Researcher: The target is a formylmethanofuran dehydrogenase subunit E domain-containing protein from Thermodesulfatator.

Target sequence: MLLVDLELKVIAEKHGHLCPYLALGWRVGLFFKNFLLKKEFTSFENFFVLAYAHSCALSALELMNFKISCENIGEHVYVLQTITGDALSMIAVNAEIIIPPRELEELTWKIKSDTALYYEKAHYSYLFDNWIVDILNASEEELFVFPHERV

Starting antibody Fv, numbered sequentially along each chain: VH: EVQLVESGGGVVQPGRSLRLSCAASGFTFKNYFMHWVRQAPGKGPEWVAVIAFVAFLKHSADSVKGRFTISRDNSFNTLYLQMNSLGPEDTAVYYCARLDFFDGSKHVTLVLQFWGQGTLVTVSS VL: QSVLTQPPSVSGAPGQRVTISCTGSSSNVGGGYPIHWYQQLPGRAPKLLIFDYDQRPSGVPDRFSGSKSGTSASLAITGLQTEDEAYYYCQSEGNSGTLRVFGGGTKVTVL

Predicted structure:
């Protein structure tokens, strides 16, 4: 049993499961909530999150009450955006953290094809949970890259 | 007033290259996704490529992937389309378009609101 | 891959009502994904006319309206005028290989 923050547990129950990309979306949402608090904004009404990839991260953000849109370029980039086109905060996710481990991908195929052995299913669960834990415990500096700050 | 002006179209032979430009004015260009959309004679529009406000985040249609490259220069408010290995199927009017955000009750709708007048590319032998 | 089907033409007398259908599938129109409508006058770029099924941008006359039913979206033009003679395109979101999908277009002729 994986121990997680109560808010994330509720989000996972409403989404239907806990997965690495749902955990990612929750971390992105926390980052943007903290950004808004530091800037002393009182409401999310004039902002939305623009995502550059479709994933379960969007479900987490919606369940955290962000208004969402997606232009699916296939990149894990998230922008806190105004309707008038001002990008207030942009983050990219460190690819090393969000790429599935090779062994996990191999086990996923075996499970989907119903050819996985009992110990392979157990090992899958271990790797899957560790991947979620790595995302939840990563520092912001490990998890996020700030593209506009790379210049 | 938002303005988008395409240039660089013309008649070229198959296998050649062409570079289109789109000059933008009347808005903060760097804050917007930009698209190229083309329209062959007698046909509906066909999406070609998108670029985010940071120039390295971009994506092209499967029909032109590997041949066409979208780019932008935010210092000069200009969008580009580099078209290589042109064939007759690429004959079209090419439009640049700005992606706008319309606030809705549950989500923000992404719409191609402003289009340029287009530049004609003709690929013929 | 999504396909949007429109009739190739419709016609009407001045002052009358015409409708244009845009038929998709349960995976786009039937699933509630946004549909937009564009007007294209001869020799001009497309102009946004209706977004998100039934929303009218500023400056578009209220004789243009949109609706949705099942797997079809519709554009209606009431009080048809000669300047409404144009091509009309519906557009939906697509997949990563084709982010914006347009219908084949409908020519509106004013008799």

All structures and binding outcomes here are computer predictions, not measurements.

The first candidate is VH D103H, in CDR-H3, where the aspartate forms a salt bridge with target Lys67 and rests against Ile83. Is it tolerated without loss of predicted affinity?

Modeller: No, predicted affinity falls, and the starting design remains the parent. No reliable binding pose emerges. Histidine lacks the negative charge, so losing the salt bridge is the likely cause.

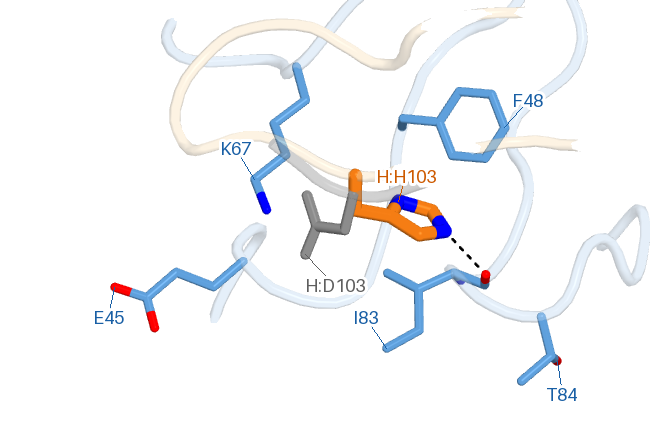
VH D103H, with the old side chain gray, the new one orange, and target residues including Lys67 and Ile83 blue. The close-ups each come from a single predicted structure, whose polar contacts are dashed; the description keeps to bonds found in a majority of the models.

Researcher: Take VH N31D, F33N and F101E together. VH Asn31 hydrogen-bonds to target Asp86 and the Gly85 backbone, VH Phe33 contacts target Leu50, Tyr52 and Glu71, and VH Phe101 covers target Phe48, Leu50, Gln81 and Gly85. Would this candidate improve our hit?

Modeller: No, it is a large predicted setback, with no dependable pose. Replacing two rings with polar groups may sacrifice hydrophobic packing, though no single swap can be blamed.

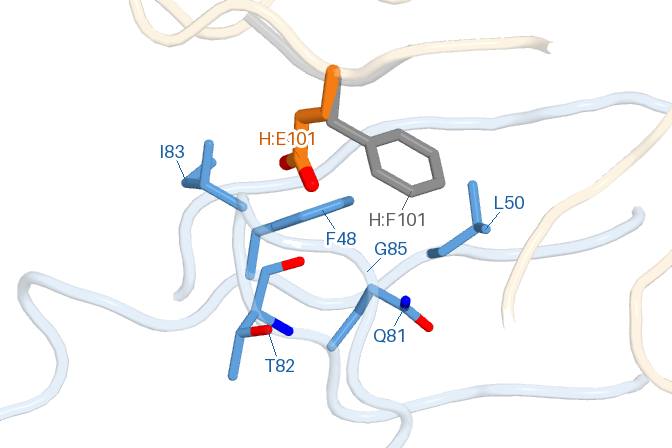
VH F101E laid onto the parent's pose, with target Phe48, Leu50, Gln81 and Gly85.

Researcher: True or false: VH F101W alone, changing the ring that meets target Phe48, would favor binding.

Modeller: True, by prediction, and it becomes the parent. Tryptophan keeps target Phe48 and Gly85, gives up Leu50 and Gln81, and hydrogen-bonds to the Ile83 backbone. Elsewhere, VH His107 gains a hydrogen bond to target Glu62, while VH Asn31 loses its bond to target Asp86. The indole probably suits this spot by combining an aromatic face with a hydrogen-bond donor.

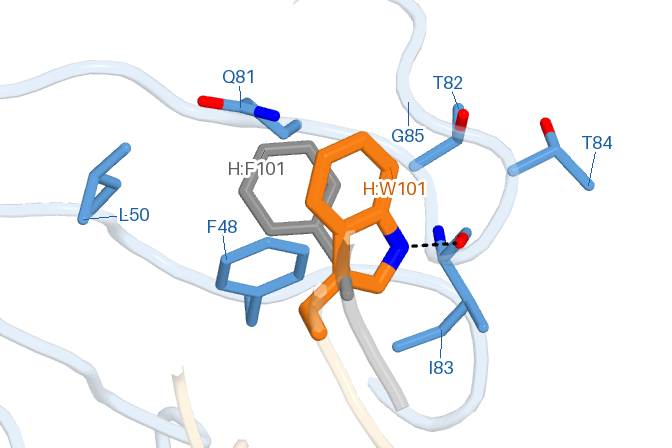
VH F101W with target Phe48, Ile83 and Gly85.

Researcher: In CDR-H2, VH His59 leans on target Ile73. Is VH H59W tolerated?

Modeller: No, predicted affinity drops sharply, and the antibody cannot be placed with confidence. The double ring may be too bulky here.

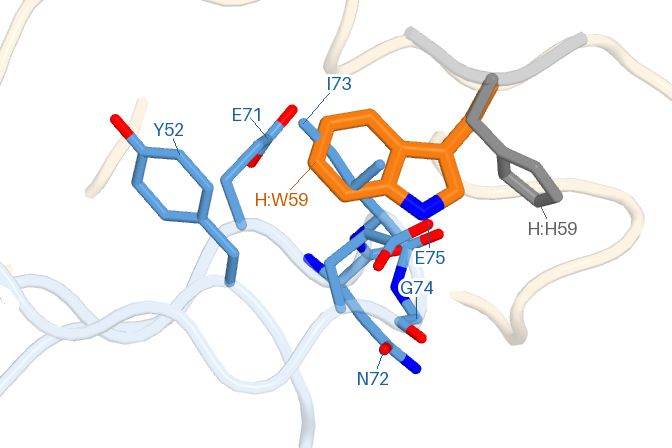
VH H59W laid onto the parent's pose, with target Tyr52, Asn72 and Ile73.

Researcher: VH Leu57 sits against target Tyr52 and Val77. Would VH L57F improve on the parent?

Modeller: No, the prediction is much worse, leaving no trustworthy contacts to inspect. Both residues are hydrophobic, which suggests that the ring's size or flat shape is the problem.

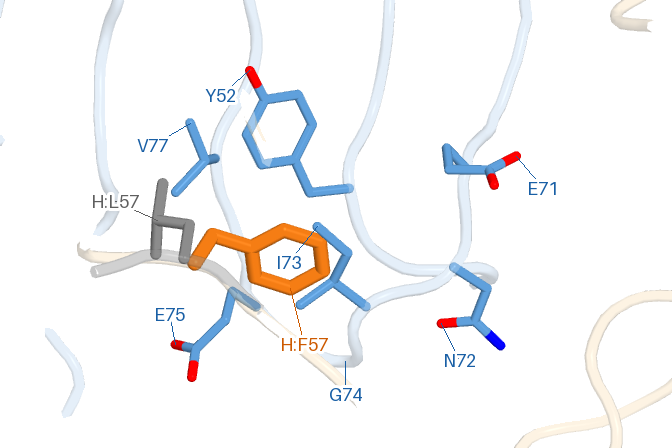
VH L57F laid onto the parent's pose, with target Tyr52, Glu75 and Val77.

Researcher: In CDR-H1, VH Phe33 lies against target Leu50, Tyr52 and Glu71. True or false: VH F33M would favor binding.

Modeller: False; it strongly disfavors predicted binding, and the pose is uncertain. Flexible methionine may surrender the ring's packing without offering a good polar interaction in exchange.

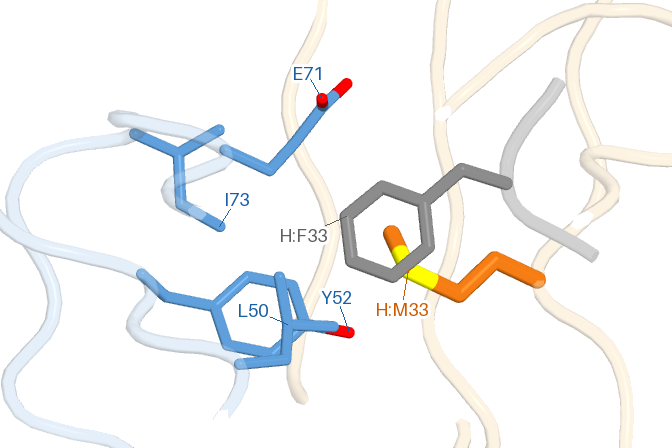
VH F33M with target Leu50, Tyr52 and Glu71.

Researcher: In CDR-L3, VL Arg100 makes a salt bridge with target Glu71. Does VL R100N preserve affinity?

Modeller: No, computed affinity falls steeply, with no convincing complex. Asparagine is neutral and shorter, so it probably leaves that glutamate without its charge partner.

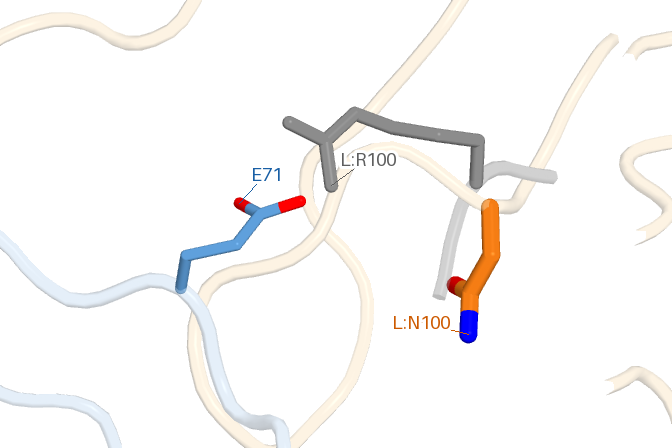
VL R100N laid onto the parent's pose, with target Glu71.

Researcher: VH Val108 nestles against target Phe48 and Lys67, while its backbone hydrogen-bonds to target Ile68 and Ser69. Would VH V108D be an improvement?

Modeller: No, it is a major predicted setback, without a settled pose. Despite the nearby lysine, burying a carboxylate beside target Phe48 is probably costly, because a charge must shed its water to enter a nonpolar site.

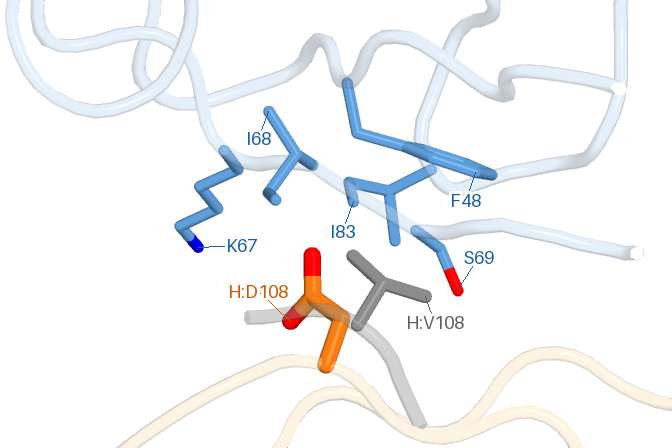
VH V108D laid onto the parent's pose, with target Phe48, Lys67, Ile68 and Ser69.

Researcher: True or false: VL R100M, replacing the arginine paired with target Glu71, would favor binding.

Modeller: False; modelled binding is far weaker, and no pose is reliable. Methionine retains much of arginine's length yet fares like asparagine, which points to the charged tip as the important part.

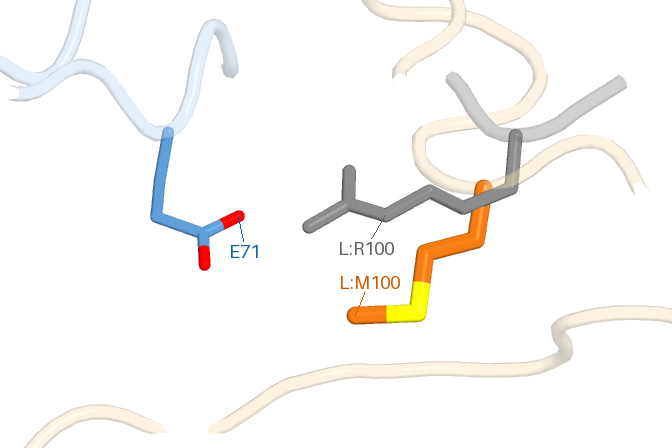
VL R100M with target Glu71.

Researcher: This candidate combines VH N31Q, VH H107Y and VL S96N. VH Asn31 now only grazes target Asp86, as VL Ser96 does target Asn72. VH His107 hydrogen-bonds to target Glu62 and contacts Ile68. Are the swaps tolerated?

Modeller: Yes, predicted affinity even improves, and all three enter the parent. VH Tyr107 keeps histidine's contacts and adds packing against target Glu62, while VH Lys106 gains a backbone hydrogen bond with target Ile68. VH Gln31 and VL Asn96 make only glancing contact. A snugger CDR-H3 is plausible, but the credit belongs to the set.

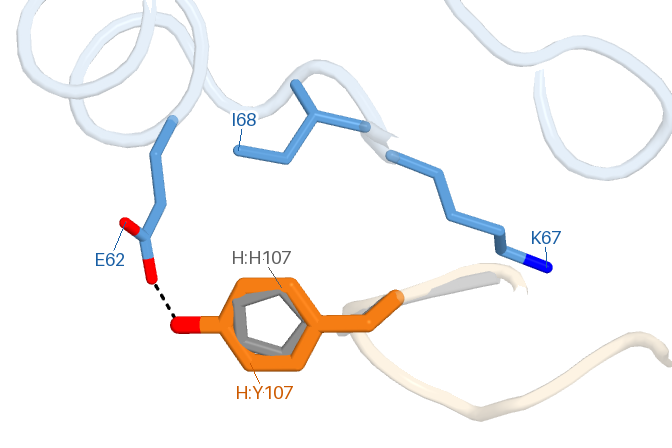
VH H107Y with target Glu62, Lys67 and Ile68.

Researcher: In CDR-L1, VL Tyr33 just brushes target His54. Would VL Y33F improve our hit?

Modeller: No, it is predicted to be a lateral change, so the parent keeps tyrosine. Phenylalanine makes no lasting target contact, although CDR-H3 picks up packing against target Ile83 and Thr84. The hydroxyl seems to contribute little in this parent.

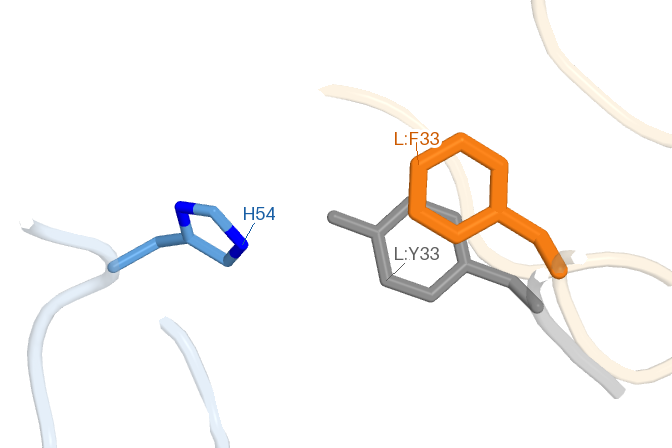
VL Y33F with target His54.

Researcher: Consider VH F33N, W101T and K106H. VH Phe33 meets target Leu50, Tyr52 and Glu71; VH Trp101 engages target Phe48, Ile83 and Gly85; VH Lys106 pairs backbones with target Ile68. True or false: this candidate would favor binding.

Modeller: False; predicted binding suffers badly, and the complex is unresolved. Threonine is probably too small to replace the indole's packing, but either other swap could contribute.

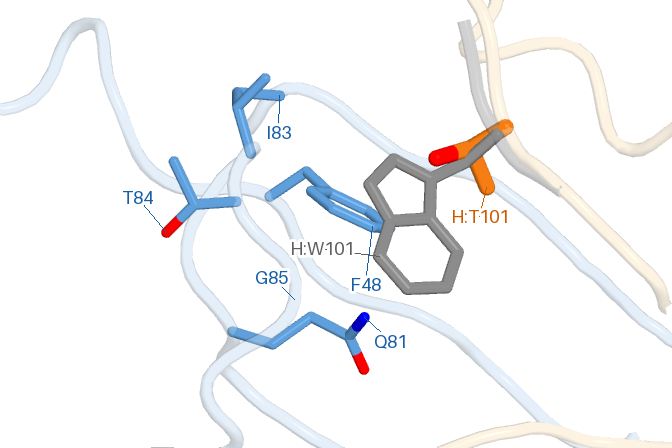
VH W101T laid onto the parent's pose, with target Phe48, Ile83 and Gly85.

Researcher: Is VH F33D tolerated on its own, replacing the ring that contacts target Leu50, Tyr52 and Glu71?

Modeller: Yes, and computed affinity rises, making this the parent. VH Asp33 gives up target Leu50 and Glu71 but stays against Tyr52 and hydrogen-bonds to it. VH Val50 now reaches target Ile73 and VH Phe56 reaches target Arg150, while VH Lys106 loses its backbone bond. A short, strong hydrogen-bond acceptor may repay the lost ring as methionine cannot. Asparagine appears here only alongside other swaps, so its own effect is unknown.

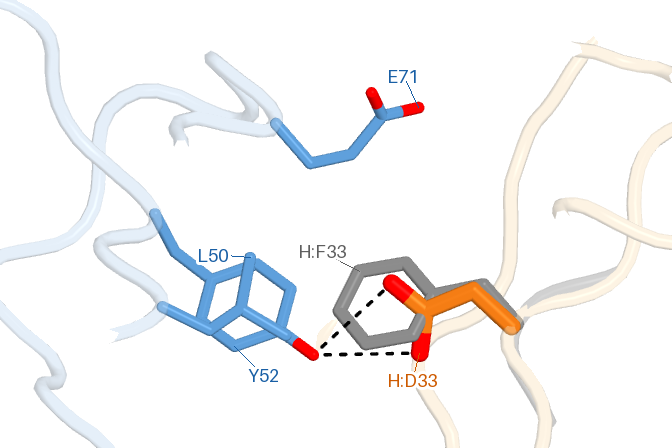
VH F33D with target Leu50, Tyr52 and Glu71.

Researcher: VH Val108 now rests on target Phe48, Lys67 and Ser69. Would VH V108E improve on the parent?

Modeller: No, it is a severe predicted setback. Glutamate keeps contact with target Phe48 and even forms a salt bridge with Lys67. However, VH Trp101 loses its hydrogen bond to target Ile83 and its contact with Gly85, and VH Asp103 comes off target Ile83. The new charge pair apparently cannot make up for disturbing the neighboring loop contacts.

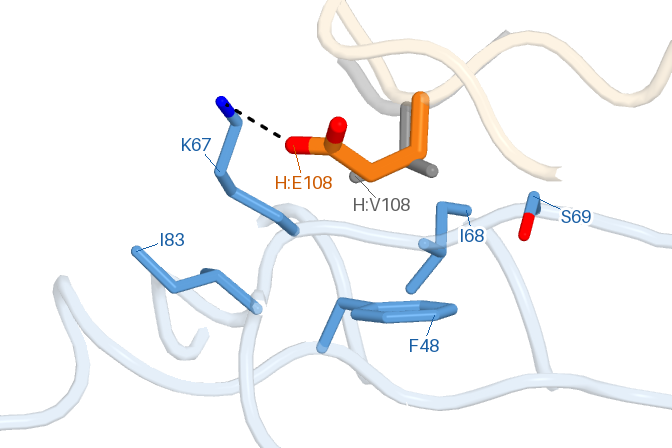
VH V108E with target Phe48, Lys67, Ser69 and Ile83.

Researcher: Take VH L57I, VH V108A and VL L99F. VH Leu57 touches target Tyr52, Ile73, Glu75 and Val77, VH Val108 has those same Phe48, Lys67 and Ser69 contacts, and VL Leu99 meets target Asn72. True or false: together they would favor binding.

Modeller: False; expected binding is much poorer. VH Ile57 keeps leucine's partners, VH Ala108 packs only against target Phe48 while its backbone bonds to Ser69, and VL Phe99 adds target Glu71. The antibody shifts, and VH Phe56 leaves target Arg150. Thinner packing and that movement may explain it, but the swaps' effects cannot be separated.

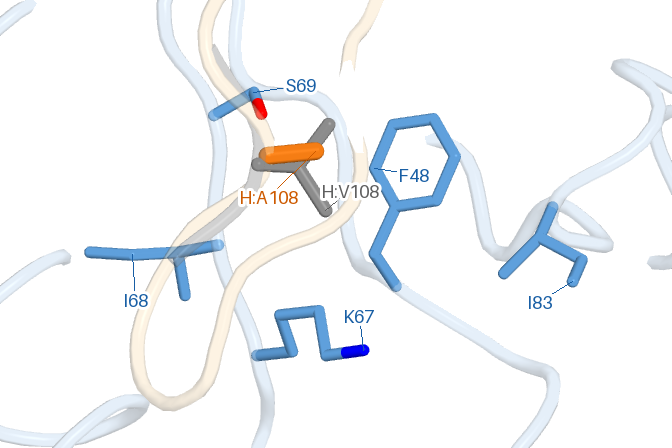
VH V108A with target Phe48, Lys67 and Ser69.

Researcher: VH Gln31 skims target Gly85 and Asp86, VH Ala52 abuts target Tyr52, and VL Leu99 contacts target Asn72. Are VH Q31K, VH A52W and VL L99A tolerated together?

Modeller: No, predicted affinity drops heavily. VH Lys31 forms a salt bridge with target Asp86, and VH Trp52 hydrogen-bonds to target Tyr52 and spreads over Val77, Val79 and Met90, while VL Ala99 scarcely reaches target Asn72. The pose moves, and VH Val50, Phe53 and Phe56 lose target Ile73, Val79 and Arg150, respectively. The combination may gain its contacts by displacing better ones.

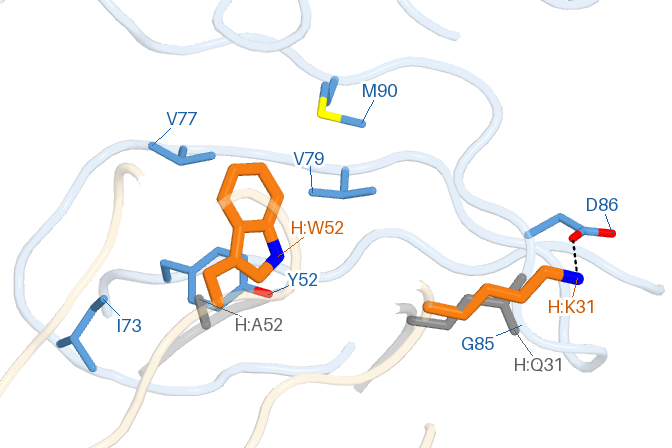
VH A52W and VH Q31K with target Tyr52, Val77, Val79, Asp86 and Met90.

Researcher: Would VH A52Q alone, replacing the alanine against target Tyr52, improve our hit?

Modeller: No, it is a large computed setback, yielding no credible pose. There is probably room for only a small side chain, which also fits the shift in the candidate carrying tryptophan here.

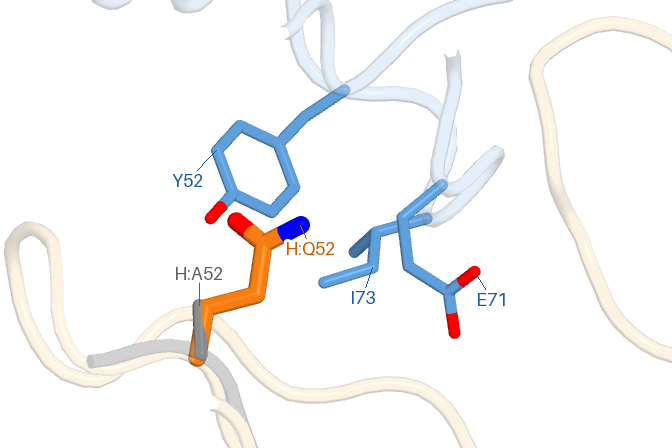
VH A52Q laid onto the parent's pose, with target Tyr52, Glu71 and Ile73.

Researcher: Which design is best overall?

Modeller: The one carrying VH N31Q, F33D, F101W and H107Y with VL S96N. It is predicted to bind far better than the start, with a confidently modelled interface.

Its sequence: VH: EVQLVESGGGVVQPGRSLRLSCAASGFTFKQYDMHWVRQAPGKGPEWVAVIAFVAFLKHSADSVKGRFTISRDNSFNTLYLQMNSLGPEDTAVYYCARLDWFDGSKYVTLVLQFWGQGTLVTVSS VL: QSVLTQPPSVSGAPGQRVTISCTGSSSNVGGGYPIHWYQQLPGRAPKLLIFDYDQRPSGVPDRFSGSKSGTSASLAITGLQTEDEAYYYCQSEGNNGTLRVFGGGTKVTVL

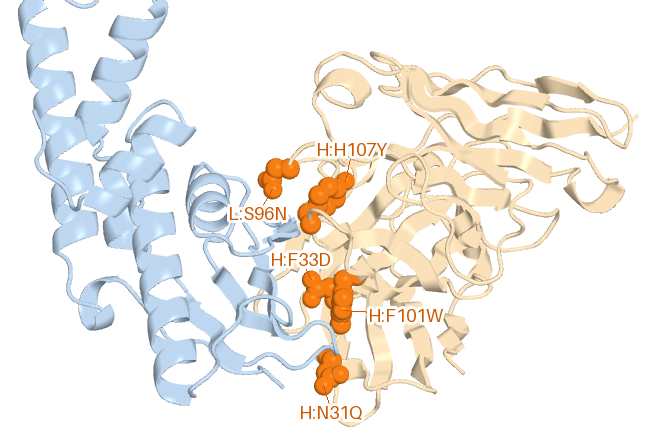
The final complex, with the target pale blue, the binder pale orange, and side chains that differ from the start as orange spheres.

Researcher: What does this target want from a binder?

Modeller: In CDR-H3, the predictions favor VH Trp101, covering target Phe48 and bonding to the Ile83 backbone, acidic VH Asp103 opposite target Lys67, and compact, nonpolar VH Val108 against target Phe48 and Lys67. Target Glu71 is best served by positively charged VL Arg100, with a hydrogen bond from VH His35.

Around target Tyr52 and Ile73, they favor a short hydrogen-bond acceptor in VH Asp33, tiny VH Ala52, aliphatic VH Leu57 and modestly sized VH His59. VH Gln31, VH Tyr107 and VL Asn96 are supported only as a group.

They argue against extra bulk at VH 52, 57 and 59, acids at VH 108, and removing the charge at VH 103 or VL 100. A new salt bridge does not ensure better predicted binding when neighboring contacts are lost.